Q: How does a nanobody grip a surface where oily side chains, which favor burial, lie among charged ones that favor water? That is the problem posed by this site on a tautomerase family protein from Actinomycetes.

The target is: MPIYTCTTTAQGTLRAGAKGDLAAEITRLHAEIKHVPPAYVNVVFSELPQDSVYVGGAPGSPLLIGGWAHRGHPQ

The starting nanobody is: QVQLQESGGGLVQAGGSLRLSCAASGSISDALYATWYRQAPGKQREWVATMFFRRFKIYASSVEGRFTLSRDNAKNTVYLQMNSLKPEDTAVYYCNLYANSVHYWGQGTQVTVSS

Co-folded model of the target and the binder:
Amino acid sequence: MPIYTCTTTAQGTLRAGAKGDLAAEITRLHAEIKHVPPAYVNVVFSELPQDSVYVGGAPGSPLLIGGWAHRGHPQ
Amino acid sequence: QVQLQESGGGLVQAGGSLRLSCAASGSISDALYATWYRQAPGKQREWVATMFFRRFKIYASSVEGRFTLSRDNAKNTVYLQMNSLKPEDTAVYYCNLYANSVHYWGQGTQVTVSS
């Protein structure tokens, strides 16, 4: 199952309405491109301490969004 | 593989404007998102702005109202229009493109804002 993690720190917080909109758009686009039911797409928002986030190998103040390939599934 | 090249940086006086470009060697139409980061000397790399799905745009509070994202799919390029520049905006600006479960990075472009 695809999992999209949207990670922020205190400097990059998303407004509540923006999270819902972003989750919906990620779900729609992934389902369309990969030809899977939208119900299989997961979007997770987390807020982490600044010393827990690195961008391009350097410590960073992110809005960082990553998508994970399904483990063990050829894609 | 997508290759990214940032351009449009330079020296500008405070209050001035610059437009940064992030040119991709392949189509950006399939990109999940495009992001600008910046890093000043001795500071952490910080998020500036992200465009999702060709239209949904989010900005860091420090640049909201001054910076604007746009794109040109025919040129495979994402732009960052920077207005009302401040010395605090001085940094190397990096473009990141997330496509096909891969992050692609440019080498960065220097922006220097003098007072």

A: It has to cover the oily groups without stranding a charge. Initially, the binder's CDR2 loop meets the target's helical L22, I26 and L29, beside acidic D21 and E25, while CDR1 reaches the target's strand at I65. Numbering runs sequentially along each chain rather than by an antibody scheme. All structures here are computed, so every binding effect is a prediction, not a measurement.

Q: Call the best design so far the parent. How should a variant with the binder replacements F53Y, F56K and H103L rank against it? F53 rests on the target's I26 and L29, F56 on its D21 and L22, and H103 grazes its L64 and I65.

A: Below the parent in predicted binding. No reliable pose emerges. Adding polar groups beside oily residues may be costly, but no single replacement can be blamed.

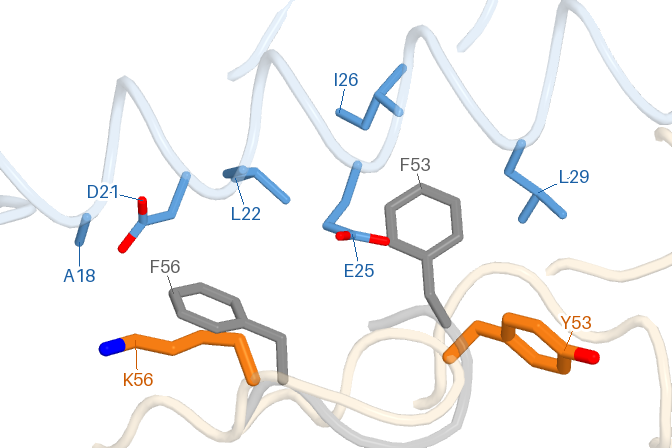
F56K and F53Y are laid onto the parent's pose near the target's D21, L22, I26 and L29, with old side chains gray, new ones orange and target residues blue. These views use one predicted model apiece and draw its polar contacts as dashes; the text counts only contacts that most of the models share.

Q: The binder's Y98, in CDR3, hydrogen-bonds to the backbone of the target's G67. Is binding worse or better with Y98W?

A: Neither, as modelled. Tryptophan lacks the hydroxyl and finds no lasting contact, so that bond seems to contribute little.

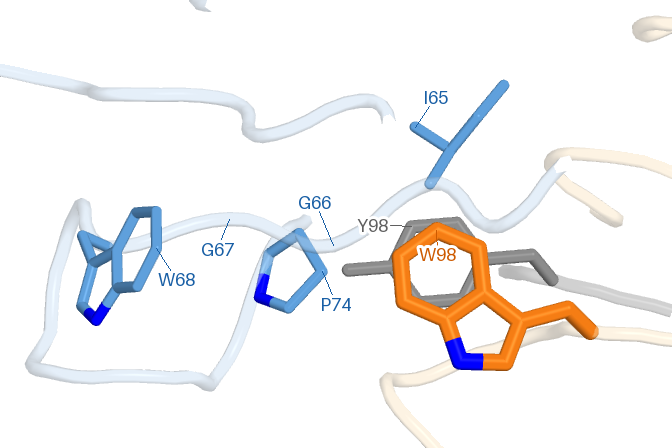
Y98W is shown with the target's G66, G67 and W68.

Q: The binder's Y33 lies against the target's I65 and hydrogen-bonds to its backbone. Should Y33S bind worse than the parent?

A: No, it should bind about the same. Serine only brushes I65, but the binder's Y98 now reaches that residue and its I58 meets the target's L22, which may compensate. The starting design remains the parent.

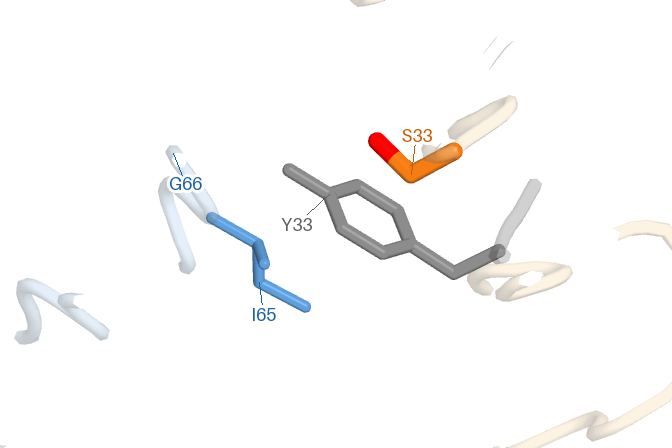
Y33S is shown with the target's I65 and G66.

Q: What is the net effect of T50Y with F56N? In the binder's CDR2, T50 has no regular partner, while F56 covers the target's D21 and L22.

A: A predicted net loss, with no dependable pose. Tyrosine may crowd the interface, or asparagine may cover L22 poorly; the pair leaves this unresolved.

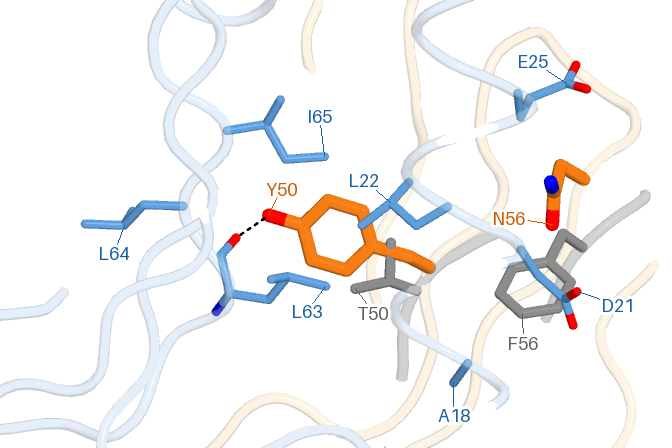
F56N and T50Y are shown with the target's D21, L22 and L63.

Q: What's the verdict on L32F, F52Y and F53W? The binder's L32 touches the target's Y4, F52 its L22, L63 and I65, and F53 its I26 and L29.

A: Neutral, with predicted binding unchanged. The pose shifts, and all the new rings touch the target's I65. Y52 also hydrogen-bonds to the target's S61 and L63 backbone, while W53 retains I26 and L29. Larger aromatics apparently fit without net benefit, and the parent stays.

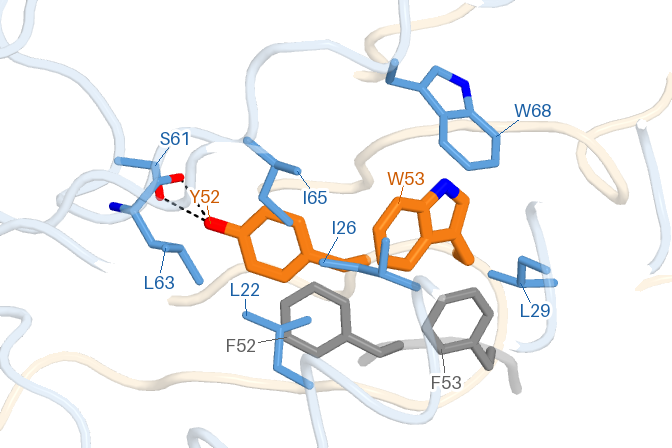
F52Y and F53W are shown with the target's I26, L29, S61, L63 and I65.

Q: Does F53I alone make a better or a worse binder? It replaces the ring lying on the target's I26 and L29.

A: A better one by prediction, and it becomes the parent. Isoleucine keeps only L29, and the binder shifts. Its framework Q44 gains a hydrogen bond to the target's S61, while its R55 loses a salt bridge to the target's E25. Removing the ring may let the whole binder settle more comfortably.

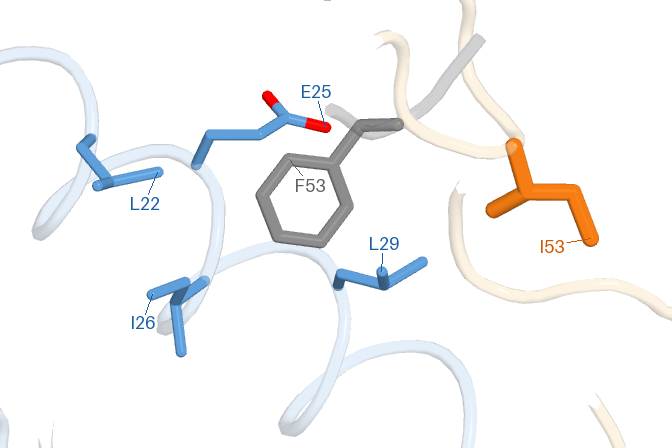
F53I is shown with the target's L22, E25, I26 and L29.

Q: How should F52M with I53G rank against this parent? The binder's F52 now spans the target's L22, E25, L29 and I65, and I53 touches its L29.

A: Below it, in the models. Methionine stays on the target's helix but loses I65, glycine makes only glancing contact, and the pose moves. A ring at 52 may bridge helix and strand better, though either replacement could be responsible.

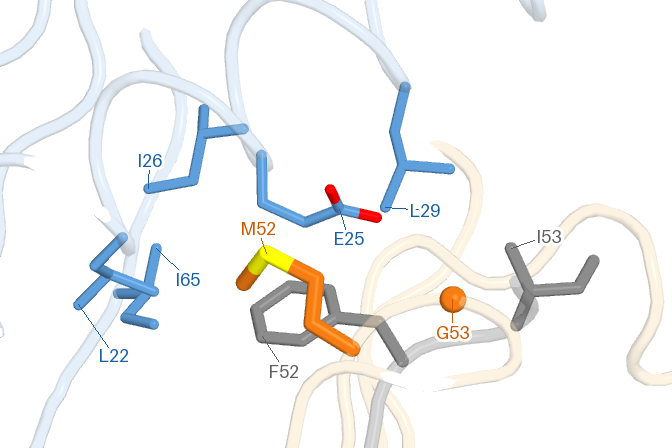
F52M and I53G are shown with the target's L22, E25, L29 and I65.

Q: The binder's R54 forms salt bridges with the target's E25 and E32, I58 touches its L14 and L22, and Y98 now lacks a stable partner. Is binding worse or better with R54P, I58L and Y98T?

A: Worse, by prediction, and the pose is uncertain. Proline removes a charge and constrains the backbone, which could distort CDR2, but its effect cannot be separated from the others.

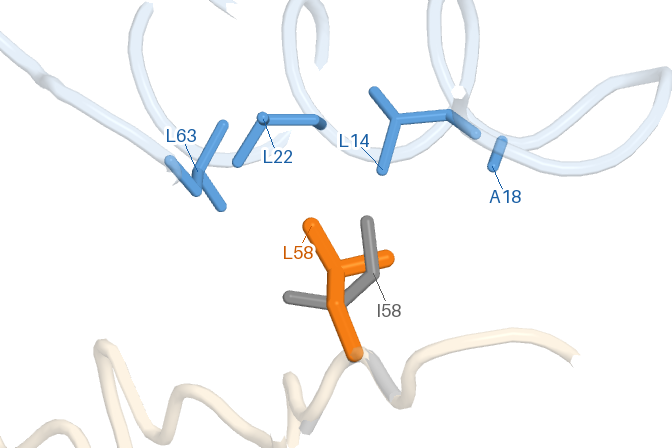
I58L is laid onto the parent's pose beside the target's L14, A18, L22 and L63.

Q: The binder's T50 now just reaches the target's L63. Should T50D bind worse than the parent?

A: Yes, it should bind far worse, and no convincing pose is found. Aspartate beside leucine probably gives up water without finding a positive partner.

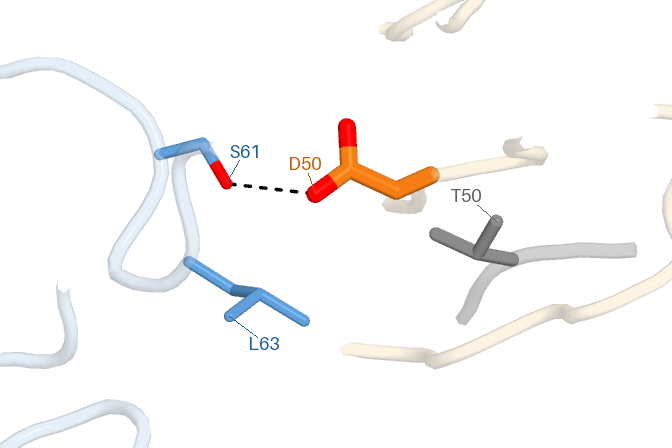
T50D is shown with the target's S61 and L63.

Q: What is the net effect of T50V, R54T and V102R? The binder's T50 skims the target's L63, R54 pairs with its E25 and E32, and V102 holds no contact.

A: A predicted net gain, so all are carried forward. V50 still skims L63, T54 hydrogen-bonds to E25, and R102 finds no partner. The binder's W47 gains a hydrogen bond to the target's G12 backbone. Valine swaps a hydroxyl for a methyl, which plausibly suits a neighboring leucine, but the credit belongs to the set.

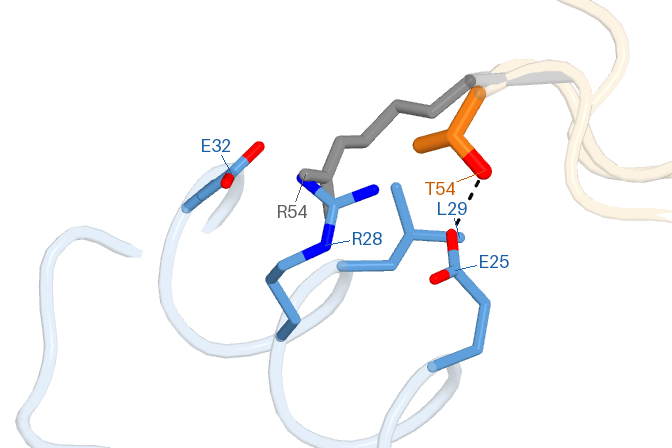
R54T is shown with the target's E25, R28, L29 and E32.

Q: What's the verdict on A34L with I53G? The binder's A34 has no consistent target contact, and I53 leans on the target's L29.

A: Favorable: predicted binding improves, giving a new parent. L34 stays off the target and G53 hardly meets L29, but the binder's V50 closes onto the target's L63. The effect may be indirect, through loop shape. I53G also appeared in the weaker F52M variant, so its company evidently matters.

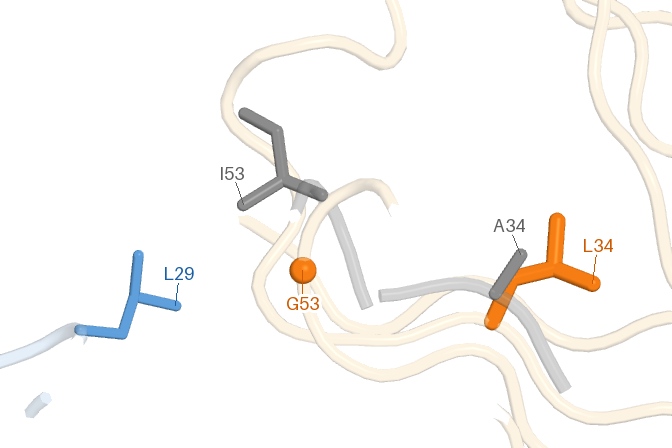
I53G and A34L are shown with the target's L29.

Q: Does Y33P make a better or a worse binder? The binder's Y33 still has its side-chain contact and backbone hydrogen bond with the target's I65.

A: A worse one, as computed. Proline touches the target's I65 and W68, but the hydrogen bond goes. Since serine lost that bond harmlessly in an earlier parent, proline's rigid backbone is a likelier cause.

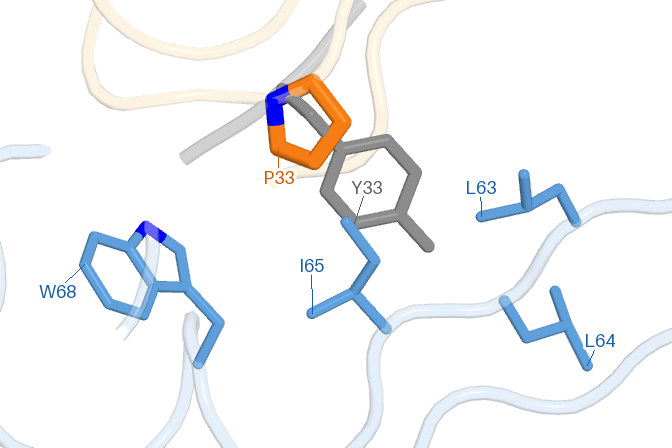
Y33P is shown with the target's L64, I65 and W68.

Q: How should F52G rank against the parent? The binder's F52 sits among the target's L22, E25, I26, L29 and I65.

A: Far below it in predicted binding. Glycine retains only faint contact with E25 and L29. This lone replacement suggests that the ring anchors the interface by filling the oily space between helix and strand.

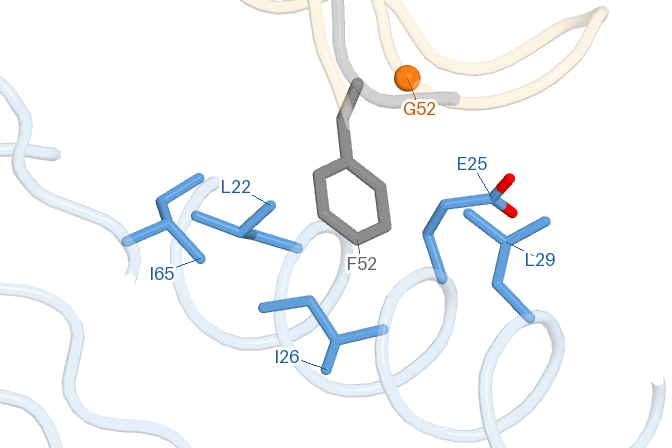
F52G is shown with the target's L22, E25, I26, L29 and I65.

Q: The binder's R55 lies near the target's like-charged R28, F56 covers its D21, L22 and E25, and I58 touches its L22. Is binding worse or better with R55G, F56Y and I58Y?

A: Far worse, the models indicate. G55 loses touch with the target and Y56 keeps only E25. Y58 spreads over the target's L14, R15, A18 and L22 and hydrogen-bonds to the R15 backbone. Its bulk may displace residue 56, offsetting those new contacts, though nothing isolates it.

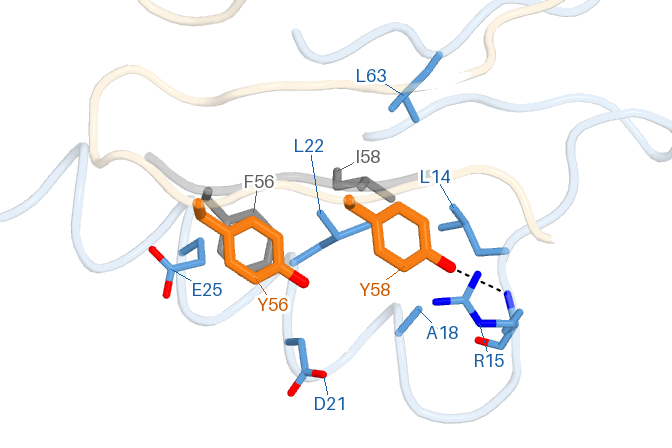
I58Y and F56Y are shown with the target's L14, R15, A18, L22 and E25.

Q: The binder's T54 has no persistent contact in this parent. Should T54R bind worse?

A: No, about the same is expected, so threonine stays. Arginine does not recover its former salt bridges, suggesting that this side chain matters little in the current pose.

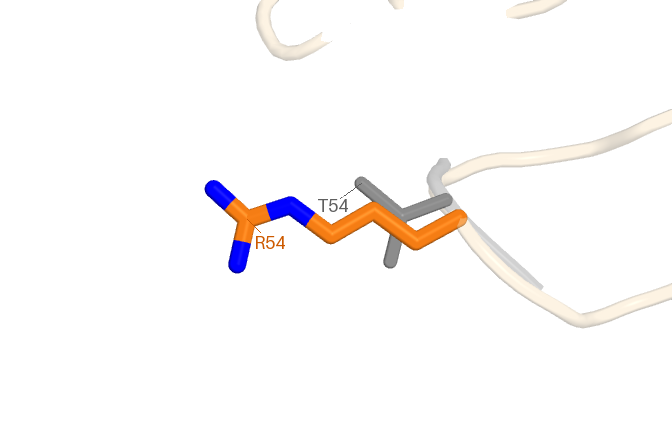
T54R is shown, with no target residue close enough to draw.

Q: What is the net effect of L32Y, V50T and F52M? The binder's L32 grazes the target's I65, V50 rests on its L63, and F52 links its helix to I65.

A: A large predicted loss. Y32 finds no lasting partner, T50 loosens from L63, and M52 again keeps the helix but misses I65. That fits a preference for a ring at 52, although the other replacements may share the blame.

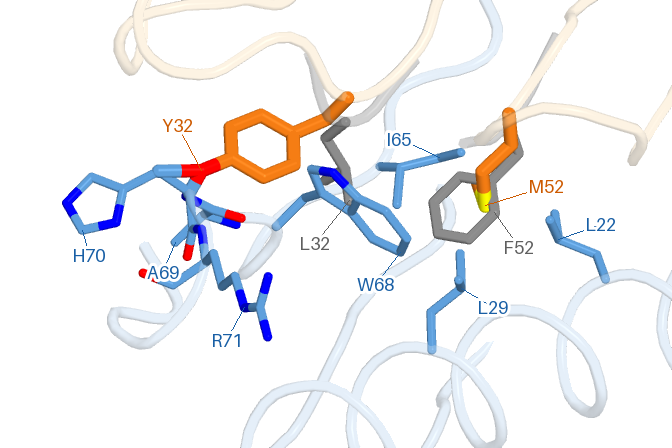
F52M and L32Y are shown with the target's L22, L29, I65 and W68.

Q: What's the verdict on I58G? The binder's I58 sits against the target's L22.

A: Favorable, with stronger predicted binding, and this becomes the parent. Glycine only brushes the target's L14. However, the binder's Y37 gains a hydrogen bond to the target's L63 backbone, and its T54 bonds to the target's E25 and R28. Removing the side chain may allow neighboring parts to seat more closely.

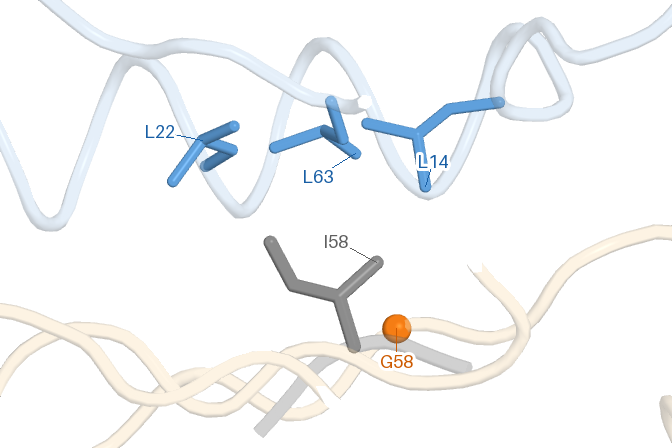
I58G is shown with the target's L14, L22 and L63.

Q: Do F52R and R55N make a better or a worse binder? The binder's F52 now also reaches the target's W68, while R55 lies along its E25 and R28, bonding to E25 through the backbone.

A: A far worse one, by prediction. The binder adopts a different pose, with R52 hydrogen-bonding to the target's A39 backbone and N55 disengaged. Charged arginine probably cannot occupy the ring's oily seat, though R55N may contribute.

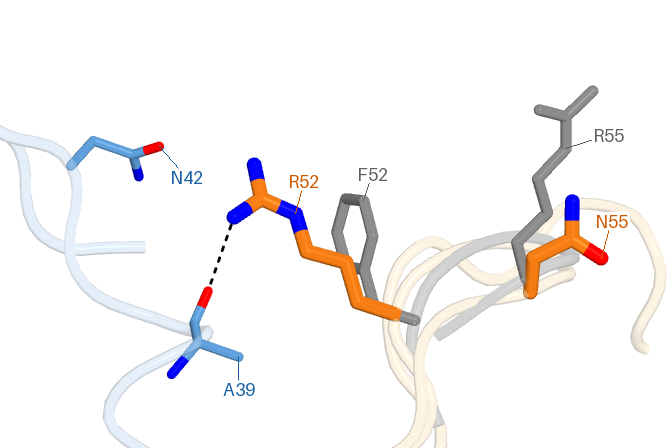
F52R and R55N are shown near the target's A39 and N42, with the parent laid onto the variant's pose.

Q: Which design comes out best overall?

A: The I58G variant, which carries A34L, T50V, F53G, R54T, I58G and V102R. It is predicted to bind far better than the start, with a confidently modelled interface.

Its sequence is: QVQLQESGGGLVQAGGSLRLSCAASGSISDALYLTWYRQAPGKQREWVAVMFGTRFKGYASSVEGRFTLSRDNAKNTVYLQMNSLKPEDTAVYYCNLYANSRHYWGQGTQVTVSS

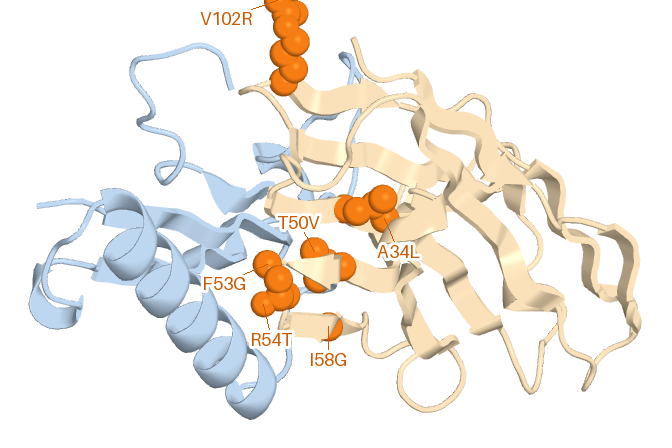
The final complex shows the target in pale blue and the binder in pale orange, with side chains that differ from the start as orange spheres.

Q: What does this target want from a binder?

A: The predictions favor an aromatic ring at binder position 52, joining the target's L22, I26 and L29 to its I65 and W68. They also favor keeping F56 over the target's L14, A18 and L22, though it was never replaced alone, and a small nonpolar residue at 50 against the target's L63. Around these, less bulk appears useful: glycine at 58 and, alongside L34, at 53.

The binder's framework Y37, Q44, R45 and W47 hold the target's loop from P59 to L63, and its E64 pairs with the target's R15. Its Y33 bonds to the target's I65, although serine was tolerated there, and position 54 accepts threonine or arginine.

The models disfavor aspartate at 50, proline at 33 and loss of the ring at 52. Extra hydrogen bonds or salt bridges appear to matter less than a close fit over the target's oily patch.